# Tuning a helical minibinder against a Sinorhizobium DUF1344 protein

The surface covered by this binder was a stretch of strands and loops on the DUF1344 domain-containing protein from Sinorhizobium. It combined a patch of tyrosine, methionine and leucine with several histidines, arginines and a tryptophan. The 66-residue minibinder lay across it on two helices.

Target sequence: MSTFVKSTVLAVFIGFGAGAASAATVSGTIEHVYPRHHTIMLNDHLFRMSTRAFDSARMRRGEAVRVTYHWRHGHRWATEIRSV

Starting binder: SSSSSAALIAELQREMERLFSEMEATERELREAEGQSEAANRAIENAFEARFLEILRKLEEARQQQ

Co-folded model of the target and the binder:
Amino acid sequence: MSTFVKSTVLAVFIGFGAGAASAATVSGTIEHVYPRHHTIMLNDHLFRMSTRAFDSARMRRGEAVRVTYHWRHGHRWATEIRSV
Amino acid sequence: SSSSSAALIAELQREMERLFSEMEATERELREAEGQSEAANRAIENAFEARFLEILRKLEEARQQQ
Repeated sequence: MSTFVKSTVLAVFIGFGAGAASAATVSGTIEHVYPRHHTIMLNDHLFRMSTRAFDSARMRRGEAVRVTYHWRHGHRWATEIRSV
Repeated sequence: SSSSSAALIAELQREMERLFSEMEATERELREAEGQSEAANRAIENAFEARFLEILRKLEEARQQQ
């Protein structure tokens, strides 16, 4: 079992940030939906979102979507999810 | 179709929930450590995703044994 030491990681990487994250858009088929965590998996990546956005999107496994996201505190934070 | 497959699936699902909890704790630490590089943050998330994908692979195998 791998163990991740979070405090050590933070100390090693402090100070390398570039700038504000840019928004990106990707399309794919929803592979998994994790309602308790307001999270979906699409193209083998996790996308987090607000509770309001998650509940409003009513996403289902197998649905084709376009996701707009930016990096926020180590997560792909989705701000828009649209059916395609 | 054995109860041992169901027990394995349940344990893998609990492992996935523990991984979500670890991700949330890491997010709080990254939020507090202003100046953390974007590249380092992305690498941390990619490592979590790799662990997530491995659990999903094991779940698929266990479910096919039911």

All structures here were modeled, and the binding outcomes were predicted from them rather than measured. Each candidate carried one replacement and was compared with the parent sequence, meaning the best design up to that point.

## 1. G35K

The predicted effect of G35K was to weaken binding. Binder Gly35 sat in the loop between the helices with no steady target contact, and the lysine version could not be placed reliably on the target. Glycine allows backbone angles that other residues resist, so the turn may have depended on it. Gly35 stayed.

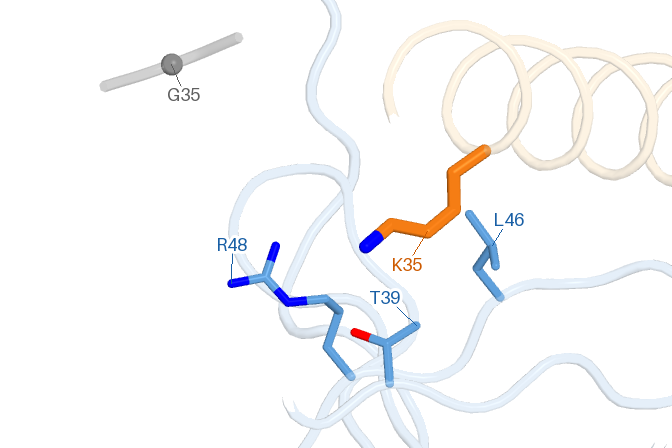
G35K laid onto the parent's pose, with the old residue gray, the new one orange, and target Thr39, Leu46 and Arg48 blue. Here and below, any dashes link polar atoms that lie close in one sampled model; the description keeps to bonds found in a majority of the models.

## 2. S37V

Given S37V, the binder was expected to bind worse. Its Ser37, another loop residue, had no lasting contact with the target, and valine left the binding pose uncertain. A branched, nonpolar side chain may have suited the turn poorly, so serine was retained.

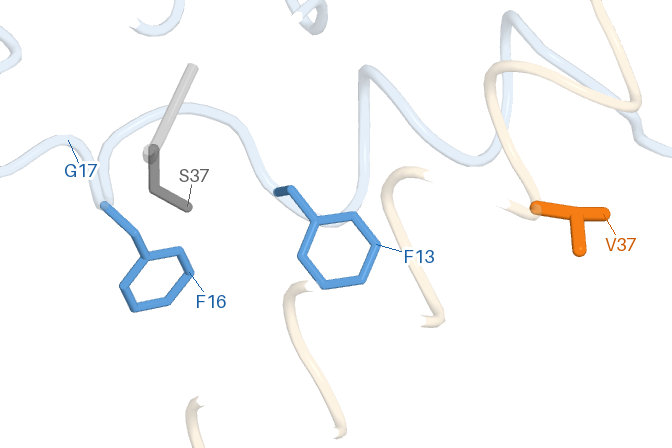
S37V laid onto the parent's pose, with target Phe13, Phe16 and Gly17.

## 3. R31A

With R31A, the modeled binder held the target more firmly. In helix 1, both Arg31 and Ala31 rested against target His73. Alanine perhaps kept that contact without bringing a long, positive side chain toward an arginine-rich surface. This candidate became the parent sequence.

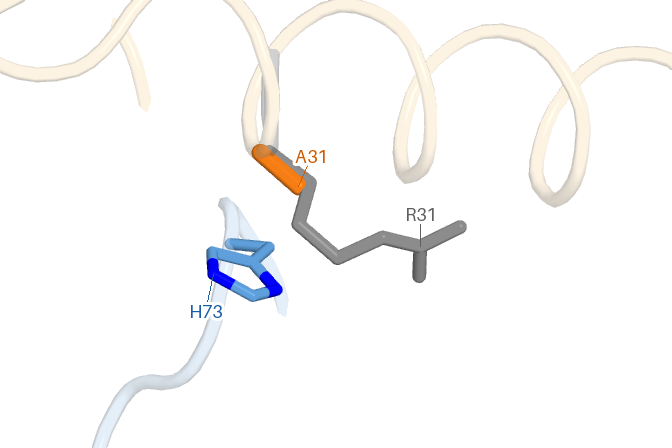
R31A beside target His73.

## 4. A43R

The A43R candidate seemed, in the prediction, to bind less strongly than the parent sequence. Neither residue at this helix 2 position engaged the target consistently, although binder Glu45 gained a hydrogen bond to target His75. The contacts did not explain the decline, and Ala43 stayed.

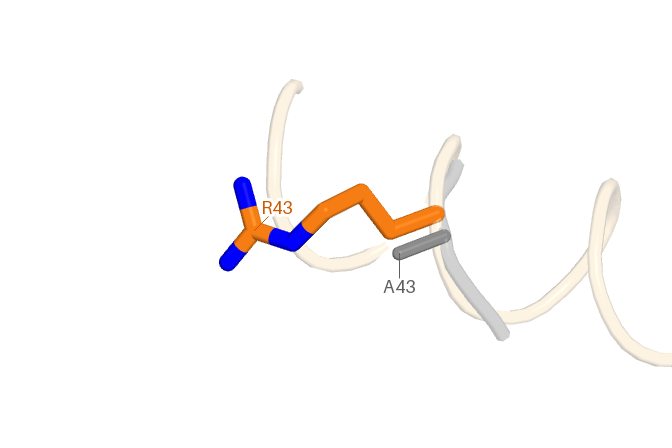
A43R, with no target residue near enough to draw.

## 5. E27S

When E27S was scored against the parent sequence, its predicted binding was judged better. Glu27 in helix 1 had formed salt bridges with target Arg48 and Arg72 and leaned on His75. Serine gave up the bridges, stayed against His75, and hydrogen-bonded to both that residue and the backbone of target His73. A compact, neutral group may have been easier to bury here than a carboxylate. E27S was carried forward with R31A.

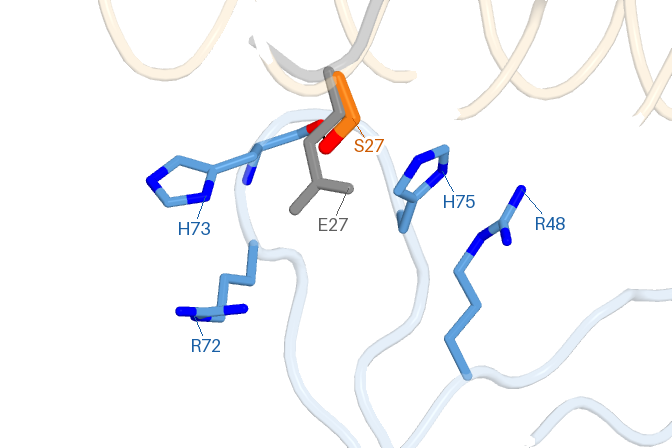
E27S with target Arg48, Arg72, His73 and His75.

## 6. M23E

What M23E did to predicted binding was weaken it sharply. Met23 in helix 1 had lain against target Leu46, whereas glutamate yielded no dependable pose. The likely cost was pressing a charge against a hydrocarbon side chain. Methionine was kept.

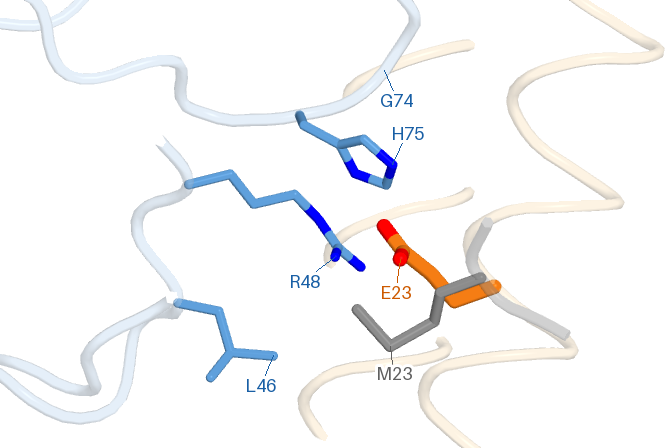
M23E laid onto the parent's pose, with target Leu46, Arg48, Gly74 and His75.

## 7. S27H

Given S27H, the binder was expected to bind about as well as before. His27 still touched target His75 but lacked both of serine's hydrogen bonds. Binder Met16 gained contact with target His32, while binder Glu17 stopped packing against target His37, and binder Leu30 and Ala31 left target His73. Binder Arg63 also approached the like-charged target Arg61.

Since histidine matched serine, the earlier gain may have owed more to removing glutamate than to adding hydrogen bonds. Ser27 remained.

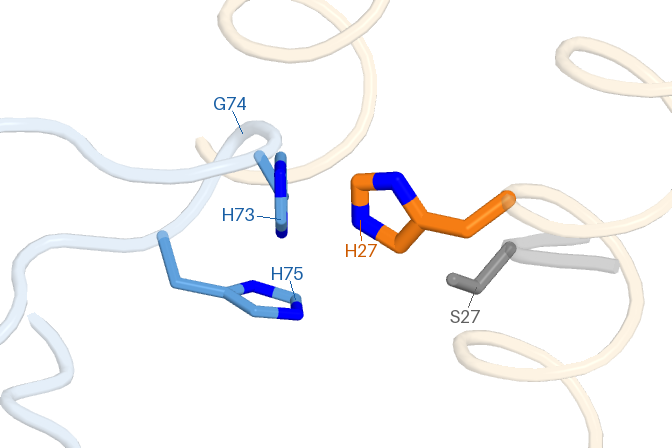
S27H, with the parent laid onto the new pose beside target His73, Gly74 and His75.

## 8. A31R

With A31R, the binder was predicted to hold the target far less firmly. Ala31 had touched target His73, and restoring arginine left no trustworthy pose. Yet the starting design had accommodated Arg31 alongside Glu27. One possibility was that this glutamate, a helical turn away, had offset the arginine's charge as Ser27 could not. Ala31 was retained.

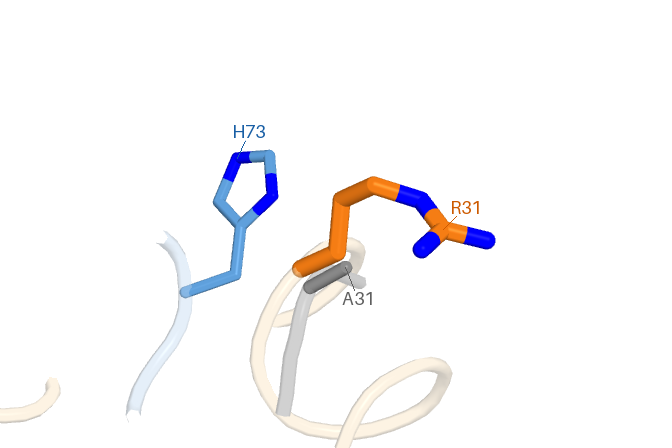
A31R beside target His73.

## 9. R42Y

In the model, R42Y seemed to bind about as strongly as the parent sequence. Both arginine and tyrosine at this helix 2 position lay against target Trp71. Each offers a flat group to an indole ring, which may explain the tie. Arg42 stayed.

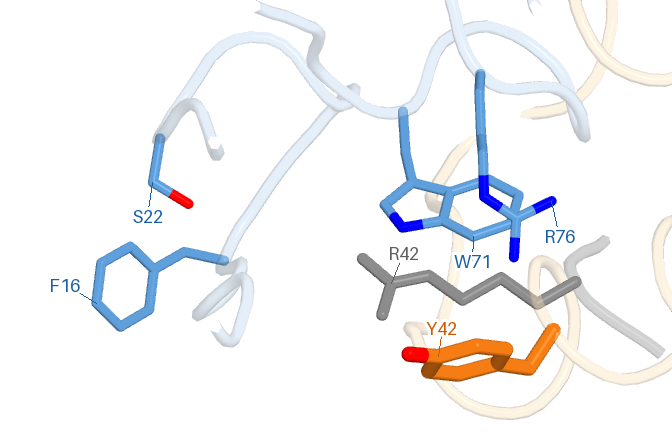
R42Y with target Phe16, Ser22, Trp71 and Arg76.

## 10. F20K

F20K was compared with the parent sequence, and its computed binding was judged far worse. Phe20 in helix 1 had nestled among target Tyr34, His37 and Thr39, while the lysine candidate found no convincing placement. A flexible, charged chain presumably could not replace the ring's broad nonpolar face. The replacement was dropped.

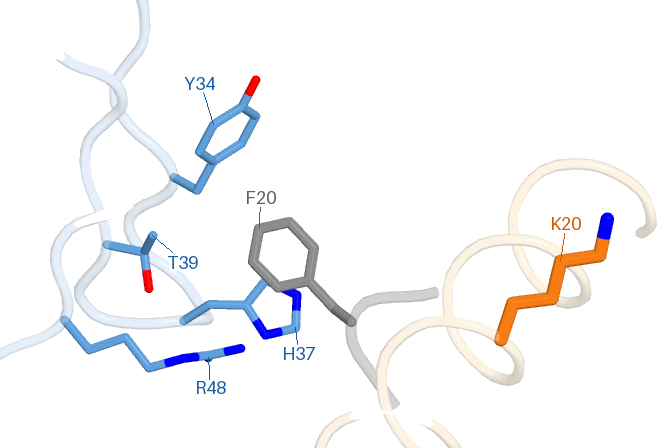
F20K laid onto the parent's pose, with target Tyr34, His37, Thr39 and Arg48.

## 11. E24K

The predicted effect of E24K was to weaken binding greatly. Glu24 in helix 1 had hydrogen-bonded to target His37, and with lysine the complex became uncertain. Lysine's side chain cannot accept a hydrogen bond when charged, and it may also have repelled nearby target Arg48. Glu24 was kept.

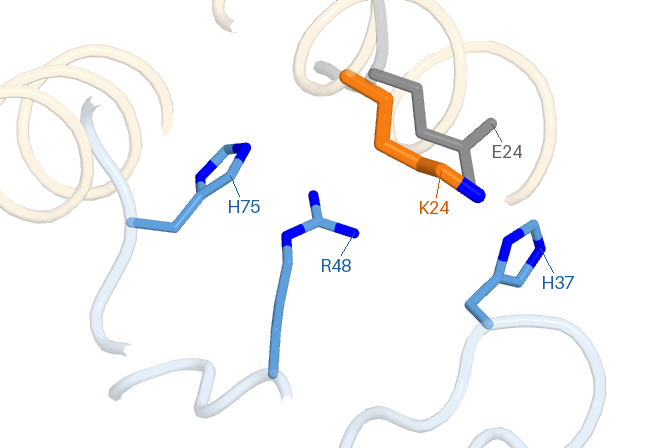
E24K laid onto the parent's pose, with target His37, Arg48 and His75.

## 12. F20Y

Given F20Y, the binder was expected to bind far worse. Phe20's fit against target Tyr34, His37 and Thr39 gave way to an unreliable pose, although tyrosine added only a hydroxyl. Together with the lysine result, this suggested a snug site with little tolerance for polar groups. Phe20 stayed.

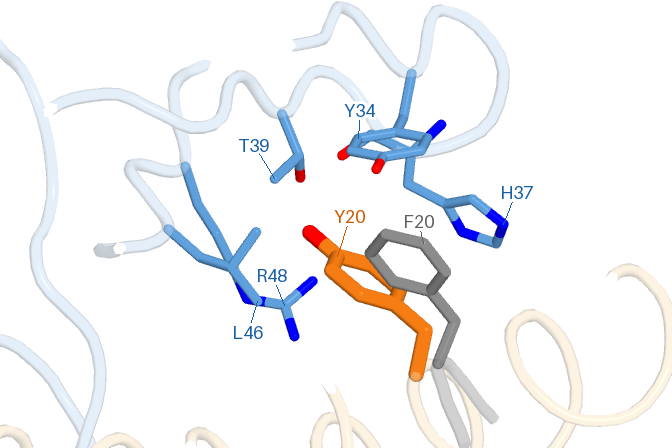
F20Y laid onto the parent's pose, with target Tyr34, His37, Thr39, Leu46 and Arg48.

## 13. E17H

With E17H, the modeled binder held the target less firmly. Glu17 in helix 1 had made a salt bridge to target Arg36 and both hydrogen-bonded to and rested on His37. Histidine maintained none of these, probably because it lacked glutamate's negative charge. The parent sequence was unchanged.

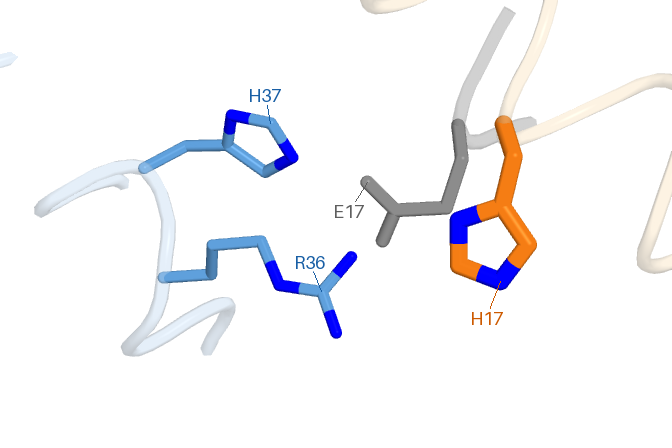
E17H with target Arg36 and His37.

## 14. L56F

The L56F candidate appeared in the prediction to bind less strongly than the parent sequence. Leu56 in helix 2 had touched target His32 and Met41, but phenylalanine reached only His32. Binder Leu30 also lost target His73, and binder Phe52 lost target Tyr34, hinting that the larger ring shifted how the helices sat. Leucine was retained.

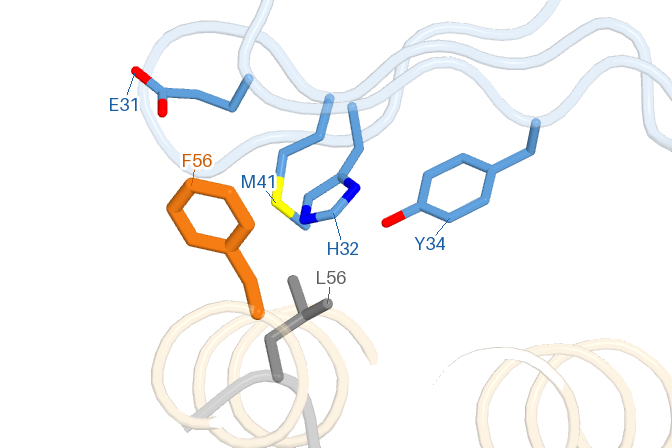
L56F with target Glu31, His32, Tyr34 and Met41.

## 15. A31T

Scored against the parent sequence, A31T was judged about equivalent in predicted binding. Threonine kept alanine's contact with target His73 and added a hydrogen bond to it, while binder Leu30 lost touch with the same residue. The two effects may have canceled, and Ala31 stayed.

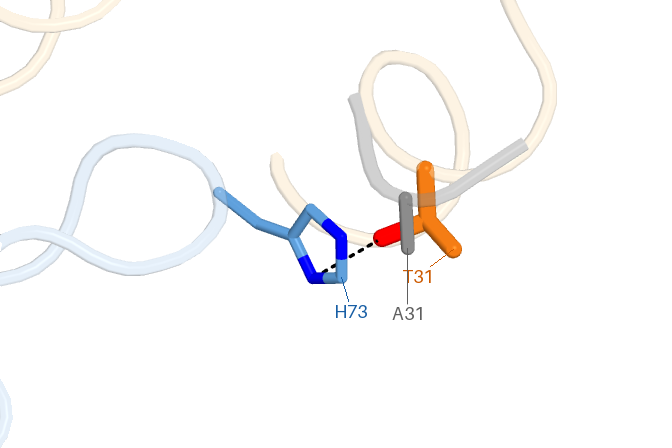
A31T beside target His73.

## 16. E45G

What E45G did to predicted binding was strengthen it greatly. Glu45 in helix 2 had pressed against target Trp71 and His75, hydrogen-bonding to the latter. Glycine only grazed Trp71 and Gly74, but binder Glu38 now reached target Trp71 and binder Asn41 reached target His73. Binder Met23 switched from target Leu46 to His75.

Glycine usually destabilizes helices, so the gain plausibly came from making room for the target's loop to settle against neighboring residues. The replacement was kept.

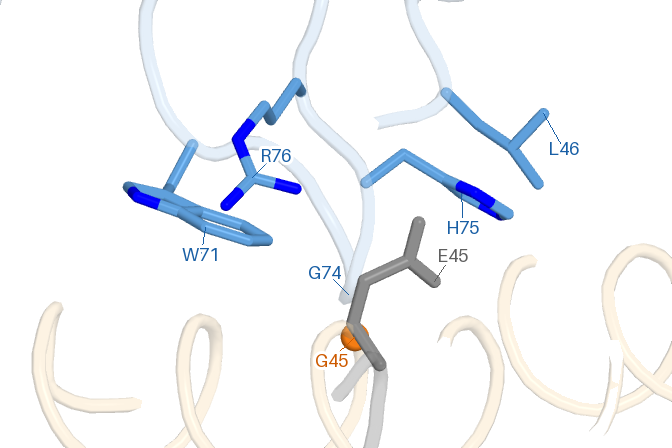
E45G with target Leu46, Trp71, Gly74, His75 and Arg76.

## The resulting design and what the target favored

The best design combined R31A, E27S and E45G. It was predicted to bind far better than the start, with a confidently modeled interface.

Final binder: SSSSSAALIAELQREMERLFSEMEATSRELAEAEGQSEAANRAIGNAFEARFLEILRKLEEARQQQ

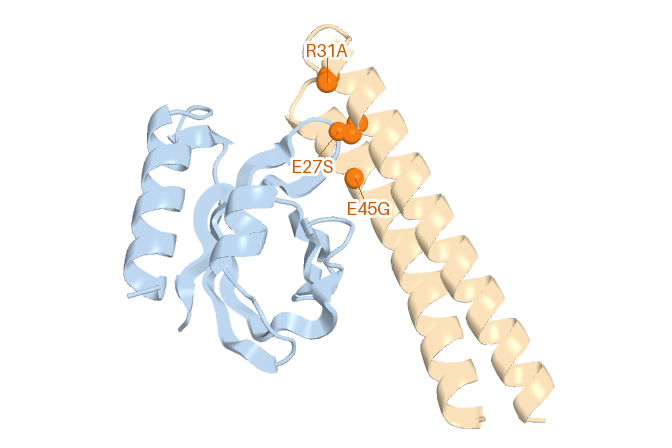
The final complex, with the target pale blue, the binder pale orange and the side chains that differ from the start as orange spheres.

The predictions favored a nonpolar center on the binder: Phe20 against target Tyr34, His37 and Thr39, methionine rather than glutamate at position 23, and leucine rather than phenylalanine at 56, against target His32 and Met41. Beside it they favored acidic Glu17 and Glu24, toward the target's Arg36 and His37 loop. Binder Met16, Phe52 and Leu53 added packing, and Glu49 bonded to target His45, Arg76 and the Leu46 backbone, though these four positions were never varied.

Facing target Trp71 through His75, the predictions favored mostly small, uncharged residues: glycine at binder position 45, alanine or threonine at 31, and serine or histidine at 27. Position 42 accepted arginine or tyrosine. They disfavored lysine or even tyrosine at binder position 20, positive charge at 24, 31 or 43, and the replacements tried at loop residues Gly35 and Ser37.